Interviewer: An arginine sits among loops on our target, serine acetyltransferase from Lachnospira eligens, facing a nanobody binder.

The target sequence is: MIESKKEMKQWIELERKIWIKRNYPSGVKKKVFRKELLFQSVLRHAEYYSNVKGASKIIGIYWKILFKIMSSRHNVMIPLNVFGKGLLIAHLQNIVVSSNSTVGRNCCLFHGTTIGISLGKDDNGKCPVIGDGVTICAGAGVFGDIQIADDVMIASNAVVVKNIETCGAVVGGVPAKIIGMNSGWNMNQFVKGIEEE

The starting nanobody is: QVQLQESGGGLVQAGGSLRLSCTASGRTLDTETMGWFRQAPGKDREFVAAIRLNNRKTDNAGSVKGRFTISRDNAKNTVYLQMNSLKPEDTAVYYCAASNSVLRLTEELADYWGQGTQVTVSS

Folding the sequences together gives this model.
């Protein structure tokens, strides 16, 4: 979690570089203004002011209000302190994540995705734990007291309700099953390349 | 490189309480999970409890649920194991472990280990 203003600024700058490199791989000459970048900056500010006792409460109230406004305007529920650094929000639309969820570093989120509890007979109130470099493609859902290994790609519209223990697996379908291994897109390698530049 | 230092072990009578501490030092920025394992004489090392450092969510082994509580002090880089209602069966060497992953802490996922602290519960 963000525990200093320096950390907050480092996370925001990294996440900005990730988004720009993903969408403009040849680079840009102008300042980029995108709702995804603005939302992530607001998210990380709200986390900082929530996490650090010495931070200004008045400034913290401003960021939390702005966070609520942006969340409502874009129809997203993305709680504080769920996502590790290096988050890539590909499209900021109709994303719902439970505050009880845990997501590692370098997650890639598409629109229409859900991370939450399982409401069936086995509902124990626990939410998914998702490793590093996981990609959650458009319309996919991850539910229940389960773990998702590093580098897993969750295909569009998949419904994941069981543990995925194979690093780098591609999972698809309803209920989702392993359908292959990820040989193309790797968020952990993508972010590592950016950090080394 | 992360170094873990346990403290707080000792001898206690059954029904008593102890508080173990584990302080992390070194390159702790990438550490995501800390927890405790224990090894009784002649038995395999077993998971006791873990805490995720980013959101403070905890997991406990069934055998210690309701008796042991894991917590964290962010300012001191320290994780505590409060052990209440101790039983002779809790006698073991208690090891602190840390992982760079947010995933469930296992012996295989633990990247760093402490030297261990002895807890002895007498009848």
């Amino acid at each position: 979690m963000i525990e200093s203003k320096k950390e907050m600024k480092q996370w925001i700058e990294l996440e900005r570089k990730i988004w720009i490199k993903r969408n403009y791989p040849s680079g840009v000459k102008k300042k980029v203004f995108r709702k995804e970048l603005l939302f992530q900056s607001v998210l990380r500010h709200a986390e900082y002011y929530s996490n650090v006792k010495g931070a200004s409460k008045i400034i913290g109230i401003y960021w939390k209000i702005l966070f609520k406004i942006m969340s409502s305007r874009h129809n997203v529920m993305i709680p504080l302190n769920v996502f590790g650094k290096g988050l890539l929000i590909a499209h900021l639309q109709n994303i719902v994540v439970s505050s009880n969820s845990t997501v590692g570093r370098n997650c890639c989120l598409f629109h229409g995705t859900t991370i939450g509890i399982s409401l069936g007979k086995d509902d124990n109130g626990k939410c998914p734990v998702i490793g590093d470099g996981v990609t959650i493609c458009a319309g996919a859902g991850v539910f229940g007291d389960i773990q998702i290994a590093d580098d897993v790609m969750i295909a569009s519209n998949a419904v994941v309700v069981k543990n995925i223990e194979t690093c780098g697996a591609v999972v698809g379908g309803v209920p989702a099953k392993i359908i292959g291994m990820n040989s193309g897109w790797n968020m952990n390698q993508f972010v590592k390349g950016i950090e080394e530049e | 490189q992360v170094q873990l230092q346990e403290s707080g072990g000792g001898l206690v009578q059954a029904g008593g309480s102890l508080r173990l501490s584990c302080t992390a030092s070194g390159r702790t920025l990438d550490t995501e999970t800390m927890g405790w394992f224990r090894q009784a004489p002649g038995k395999d090392r077993e998971f006791v409890a873990a805490i995720r450092l980013n959101n403070r969510k905890t997991d406990n082994a069934g055998s210690v649920k309701g008796r042991f509580t894991i917590s964290r002090d962010n300012a001191k880089n320290t994780v505590y194991l409060q052990m209440n209602s101790l039983k002779p069966e809790d006698t073991a060497v208690y090891y602190c472990a840390a992982s760079n992953s947010v995933l469930r802490l296992t012996e295989e996922l633990a990247d760093y280990w402490g030297q261990g602290t002895q807890v002895t519960v007498s009848s």

How should we read what follows?

Designer: All structures and outcomes here are a model's predictions, plausible but unverified by measurement. Numbering runs sequentially along each chain, and that arginine is target Arg105. Each round edits the current lead, the best binder so far.

Interviewer: Binder Lys57 rests against target Asn100, and binder Leu103 against target Val129, Gly131 and Gln147. Does the nanobody bind better with K57Q/L103Q?

Designer: No, it is predicted to be far worse, with no reliable docking. Glutamine may be too polar for leucine's place, but either edit could be responsible.

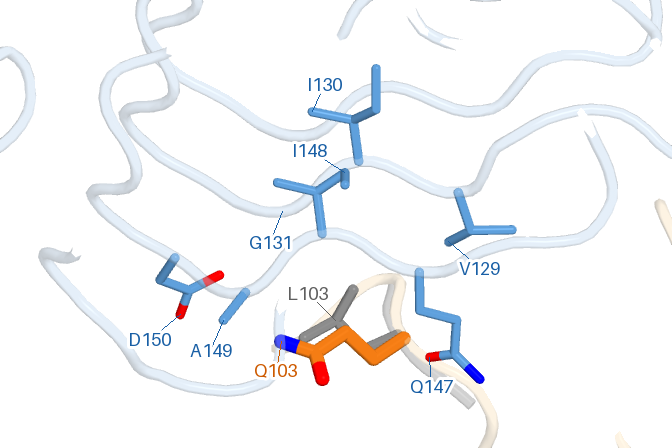
L103Q near target Val129, Gly131 and Gln147, with the old side chain gray, the new orange and target residues blue. Only one of the repeated predictions is pictured each time, with dashes for its possible hydrogen bonds; the text counts only contacts that most of the models share.

Interviewer: Binder Asn55 hydrogen-bonds to target Thr102, and binder Asn100 makes a backbone hydrogen bond with target Arg105. Does N55Q/N100W raise, lower or preserve binding?

Designer: It lowers predicted binding sharply, and no convincing complex forms. Tryptophan's bulk may be the trouble, though this pair cannot establish that.

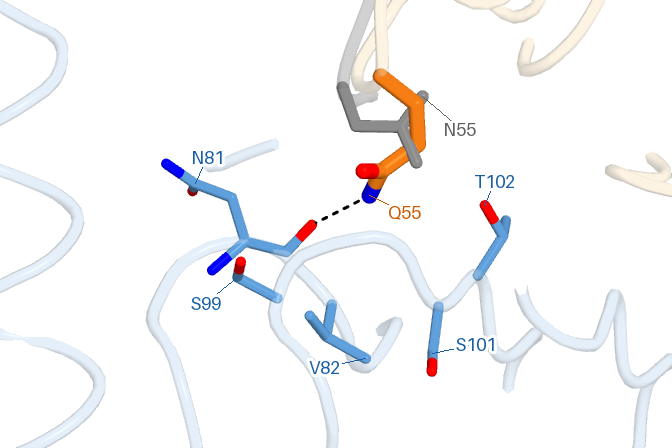
N55Q near target Asn81, Val82 and Thr102.

Interviewer: Binder Glu32, in CDR1, grazes target Arg105. What's the likely effect of E32T?

Designer: Likely no real change. Threonine makes no lasting contact, suggesting the glutamate adds little. The starting design remains the current lead.

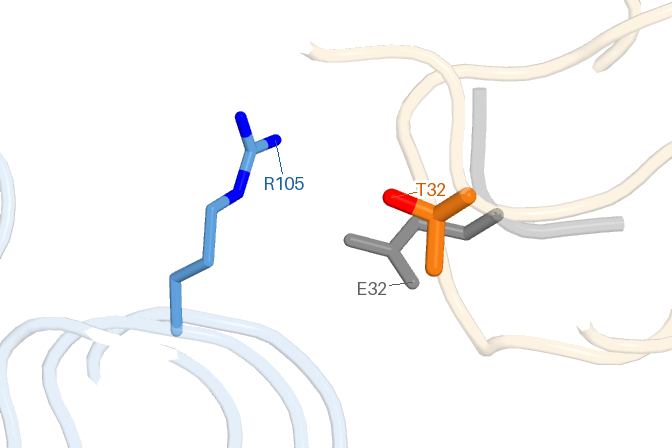
E32T near target Arg105.

Interviewer: Binder Arg104, in CDR3, lies against target Gln147 and makes a backbone hydrogen bond with it. Would R104L improve, impair or maintain binding?

Designer: It likely impairs it greatly. The binder finds no dependable position, so arginine's side chain probably matters beyond that backbone bond.

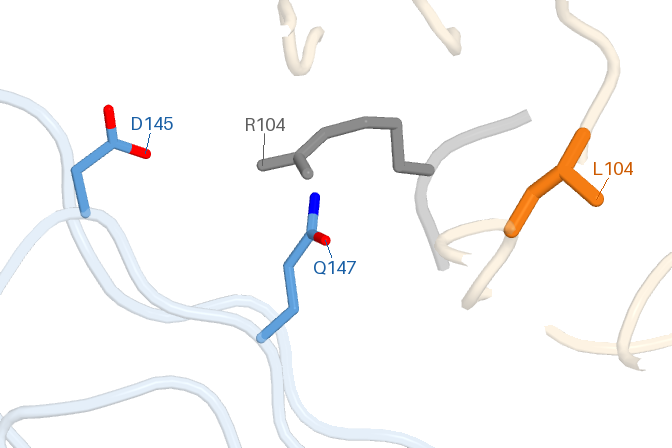
R104L near target Asp145 and Gln147.

Interviewer: Binder Asn55 bonds to target Thr102, and binder Arg104 to target Gln147. Is binding better with N55S/R104L?

Designer: No, the prediction is far worse, again without reliable docking. R104L does that alone, so we learn little about serine.

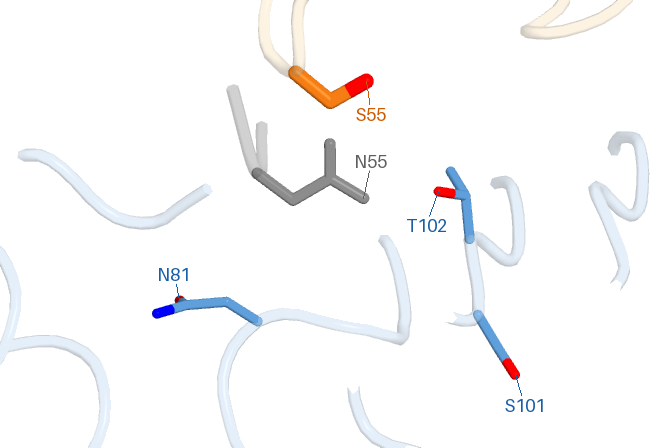
N55S near target Asn81, Ser101 and Thr102.

Interviewer: Binder Glu32 skims target Arg105, while binder Lys57 leans on target Asn100. Does E32R/K57N raise, lower or preserve binding?

Designer: It raises predicted binding, and both edits enter the current lead. Binder Asn57 hydrogen-bonds to target Thr102 and the backbone of target Asn100. Binder Arg32 lies against target Arg105 despite their like charges. Binder Asn100 loses its bond to that arginine, and binder Leu103 leaves target Val129. The new hydrogen bonds may outweigh those costs, but neither edit is isolated.

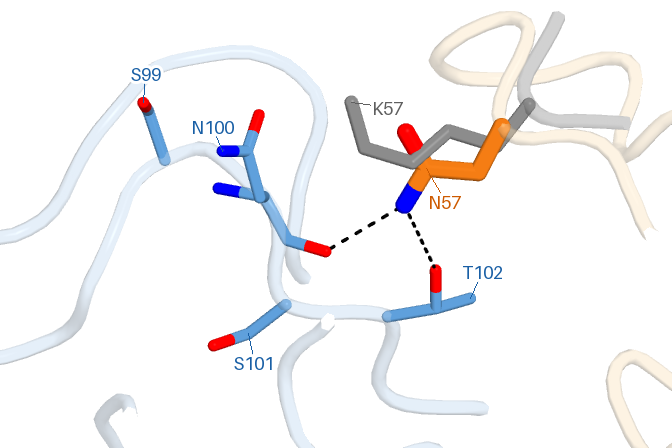
K57N near target Asn100 and Thr102.

Interviewer: Binder Arg104 now also forms a salt bridge with target Asp145 and bonds to its backbone. What's the likely effect of R104G?

Designer: Likely a large loss, with no credible complex. Glycine removes the charged side chain and may also loosen the loop.

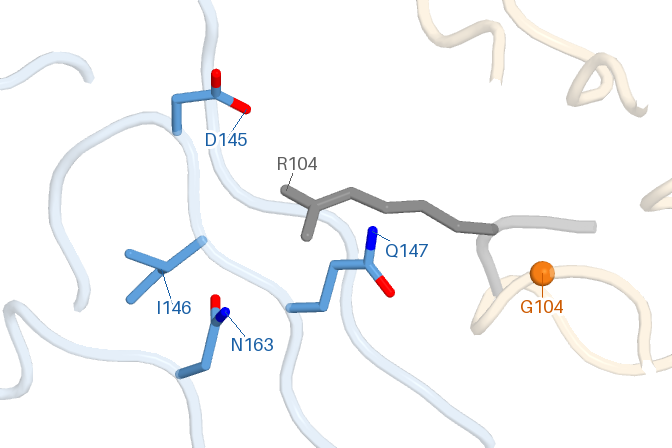
R104G near target Asp145 and Gln147.

Interviewer: Binder Asp30 brushes target Lys85 and Arg105, and binder Arg52 lies across target Thr102 and Val129. Would D30E/R52K improve, impair or maintain binding?

Designer: It likely impairs it. Binder Glu30 gains a salt bridge to target Arg105 and the lysine keeps both contacts, but binder Asn57 loses its bond to target Thr102. Preserving charge is apparently not enough.

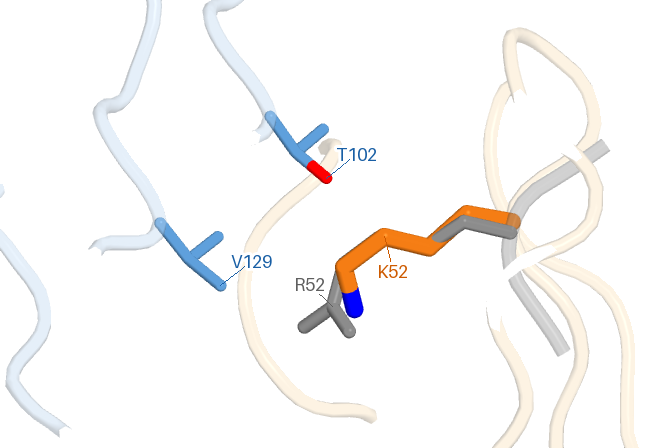
R52K near target Thr102 and Val129.

Interviewer: Binder Val102 nestles against target Thr102 and Gly104. Is binding better with V102G?

Designer: No, it is predicted to be far worse. Glycine only grazes target Val129. Binder Asn55 gains contact with target Asn81, but binder Asn54 loses its bond there, and binder Leu103 leaves target Gly131. Valine's branched side chain probably helps seat the surrounding interface.

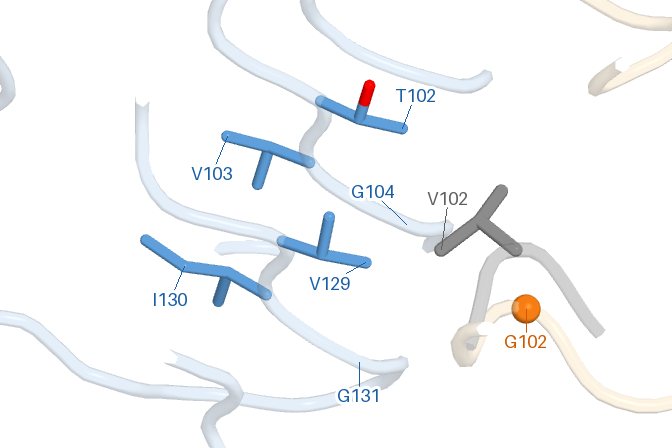
V102G near target Thr102, Gly104 and Val129.

Interviewer: Binder Asp59 forms a salt bridge with target Lys126, and binder Leu103 contacts target Gly131 and Gln147. Does D59K/L103F raise, lower or preserve binding?

Designer: It lowers predicted binding steeply, leaving the docking uncertain. Charge repulsion, an oversized ring or both could explain it.

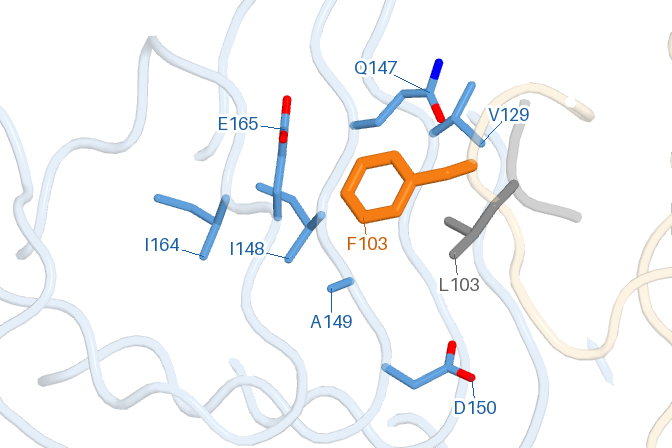
L103F near target Val129 and Gln147.

Interviewer: Binder Arg56 has no stable partner, while binder Leu103 meets target Gly131 and Gln147. What's the likely effect of R56L/L103W?

Designer: Likely a large loss, with no settled placement. Tryptophan may be too big there, although the other edit could contribute.

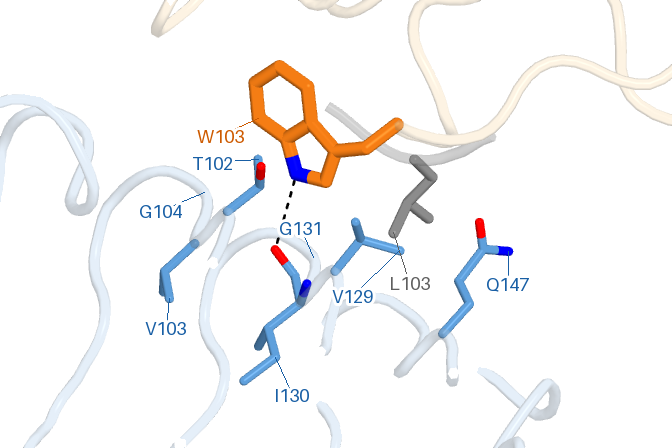
L103W near target Val129, Gly131 and Gln147.

Interviewer: Binder Arg104 holds target Asp145 and Gln147. Would R104M improve, impair or maintain binding?

Designer: It likely impairs it severely, and no trustworthy complex emerges. Methionine is long and flexible, so arginine's charge and hydrogen bonding are probably what is missing.

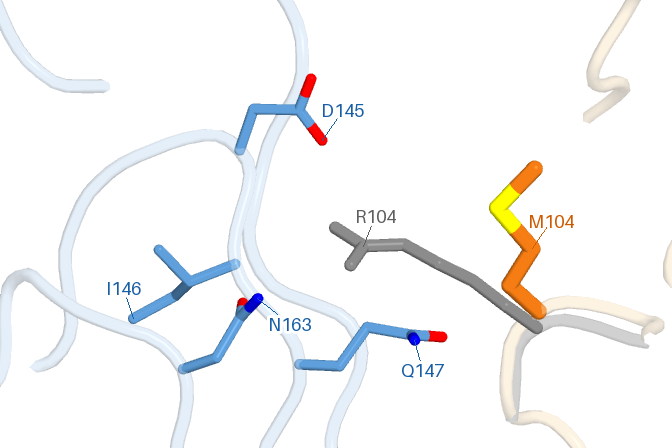
R104M near target Asp145 and Gln147.

Interviewer: Binder Arg32 adjoins target Arg105, and binder Arg52 covers target Thr102 and Val129. Is binding better with R32Q/R52Y?

Designer: No, the prediction is far worse. Tyrosine keeps both partners, glutamine only brushes target Arg105, and binder Asn100 regains its backbone bond there. These contacts don't explain so large a drop.

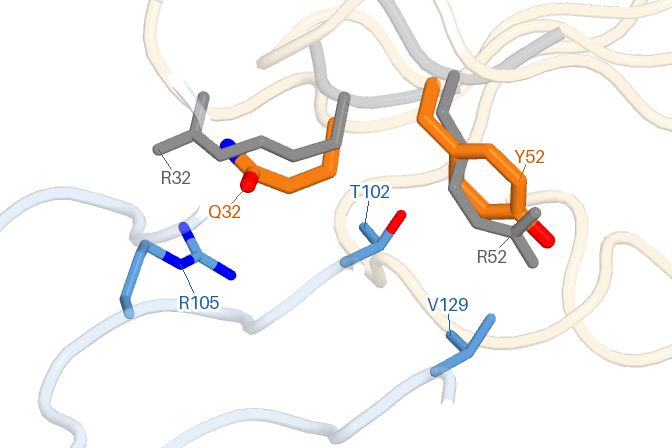
R32Q/R52Y near target Thr102, Arg105 and Val129.

Interviewer: Binder Thr58 makes a backbone hydrogen bond with target Lys126. Does T58S raise, lower or preserve binding?

Designer: It preserves predicted binding. Serine hardly reaches that lysine, suggesting the bond is dispensable. The current lead keeps threonine.

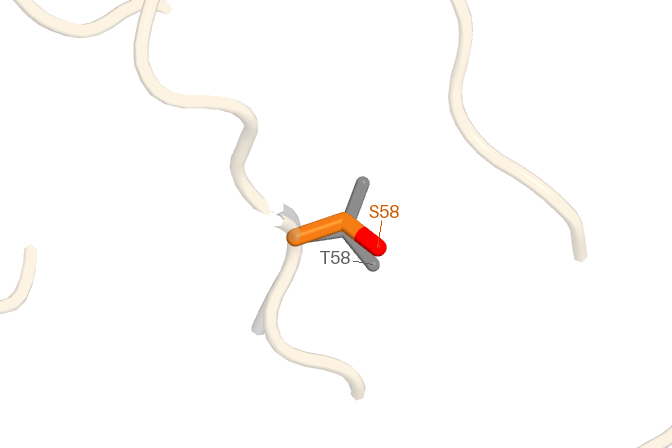
T58S, with no target residue close enough to draw.

Interviewer: Binder Asn57 bonds to target Asn100 and Thr102, and binder Arg104 to target Asp145 and Gln147. What's the likely effect of N57R/R104S?

Designer: Likely a large loss. The new arginine bonds to target Asn100 and the backbone of target Ser99, and serine bonds to target Gln147. These apparently cannot replace the lost contacts, which include the salt bridge to target Asp145.

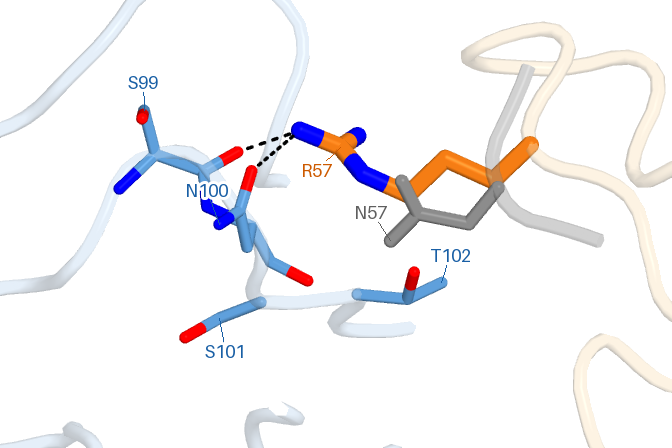
N57R near target Ser99, Asn100 and Thr102.

Interviewer: Binder Asp30 lightly touches target Lys85 and Arg105, and binder Arg32 rests on the latter. Would D30S/R32G improve, impair or maintain binding?

Designer: It likely impairs it. Serine bonds to target Met1 and Glu7, glycine has no steady partner, and binder Asn54 loses its bond to target Asn81. The binder seems to shift toward the target's N-terminus, into a poorer fit.

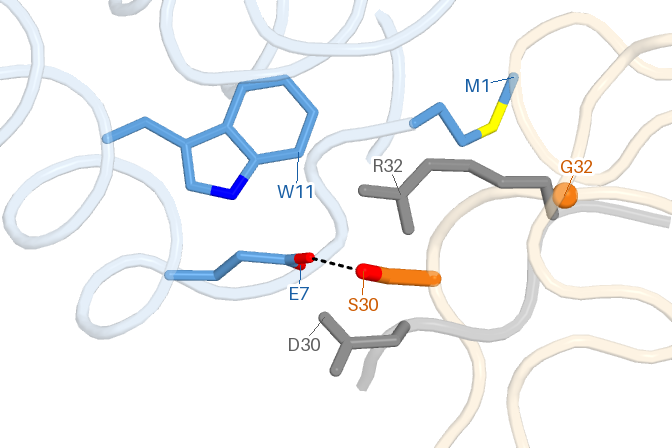
D30S/R32G near target Met1, Glu7 and Trp11, with the old binder laid onto the new pose.

Interviewer: In CDR2, binder Leu53 grazes target Met1, and binder Asn54 bonds to the backbone of target Asn81. Is binding better with L53F/N54Q?

Designer: Yes, it is predicted to be better, and both edits join the current lead. Phenylalanine still only grazes target Met1, while glutamine bonds to the backbone of target Val82 and Val103. Its extra reach may help, though the two edits are not separated.

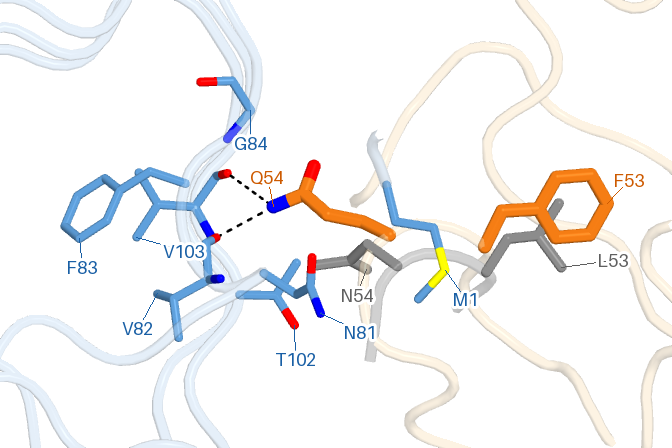
L53F/N54Q near target Met1, Asn81, Val82 and Val103.

Interviewer: Binder Asn55 touches target Asn81 and bonds to target Thr102 and the backbone of target Ser101. Does N55Q raise, lower or preserve binding?

Designer: It raises predicted binding and is kept. Binder Gln55 takes over the bonds to the backbone of target Val82 and Val103, and rests against target Val82 and Thr102. Binder Gln54 now bonds to the backbone of target Phe83 and contacts target Met1 and Asn81. Two longer amides seem to engage more backbone. The earlier loss with N55Q/N100W may therefore reflect the tryptophan or the different neighbours.

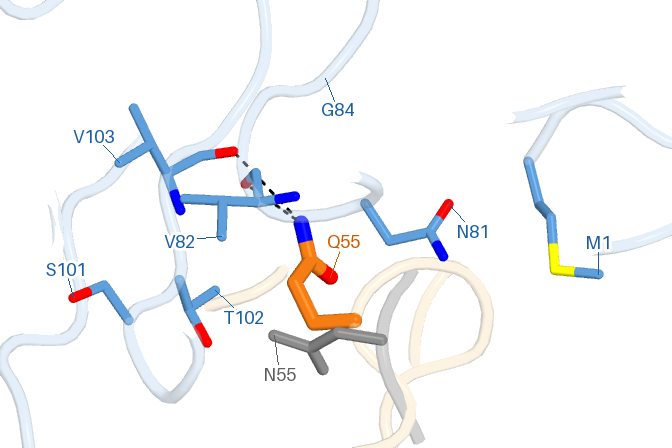
N55Q near target Val82, Thr102 and Val103.

Interviewer: Which design comes out best?

Designer: The one carrying E32R/L53F/N54Q/N55Q/K57N, predicted to bind far better than the start, with a confidently modelled interface.

Its sequence is: QVQLQESGGGLVQAGGSLRLSCTASGRTLDTRTMGWFRQAPGKDREFVAAIRFQQRNTDNAGSVKGRFTISRDNAKNTVYLQMNSLKPEDTAVYYCAASNSVLRLTEELADYWGQGTQVTVSS

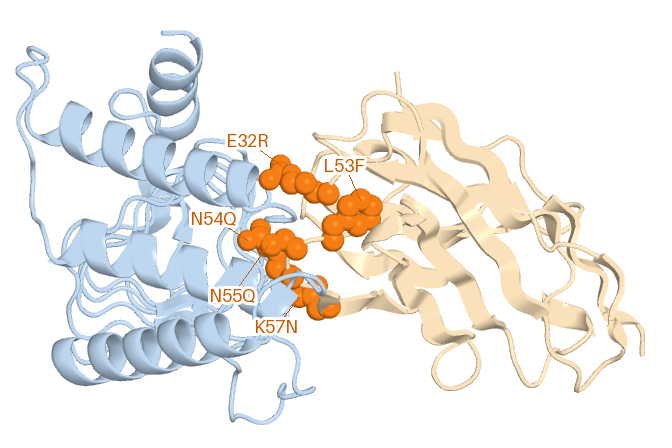
The final complex, target pale blue and binder pale orange, with side chains that differ from the start as orange spheres.

Interviewer: What does this target want from a binder?

Designer: The predictions favor amides in CDR2 that hydrogen-bond to loop backbone: binder Gln54 to target Phe83, binder Gln55 to target Val82 and Val103, and binder Asn57 to target Asn100.

In CDR3, they favor aliphatic packing beside a positive charge: binder Val102 on target Thr102, binder Leu103 on target Gly131 and Gln147, and binder Arg104 paired with target Asp145.

Around these, binder Arg52 covers target Thr102 and Val129, while binder Asp30, Arg32 and Arg72 form salt bridges with target Arg105, Asp132 and Glu3, respectively.

The predictions argue most clearly against replacing binder Arg104 or stripping the side chain from binder Val102. Polar or aromatic residues at binder position 103 and replacements for binder Arg52 also look unfavorable, though that evidence comes only from paired edits.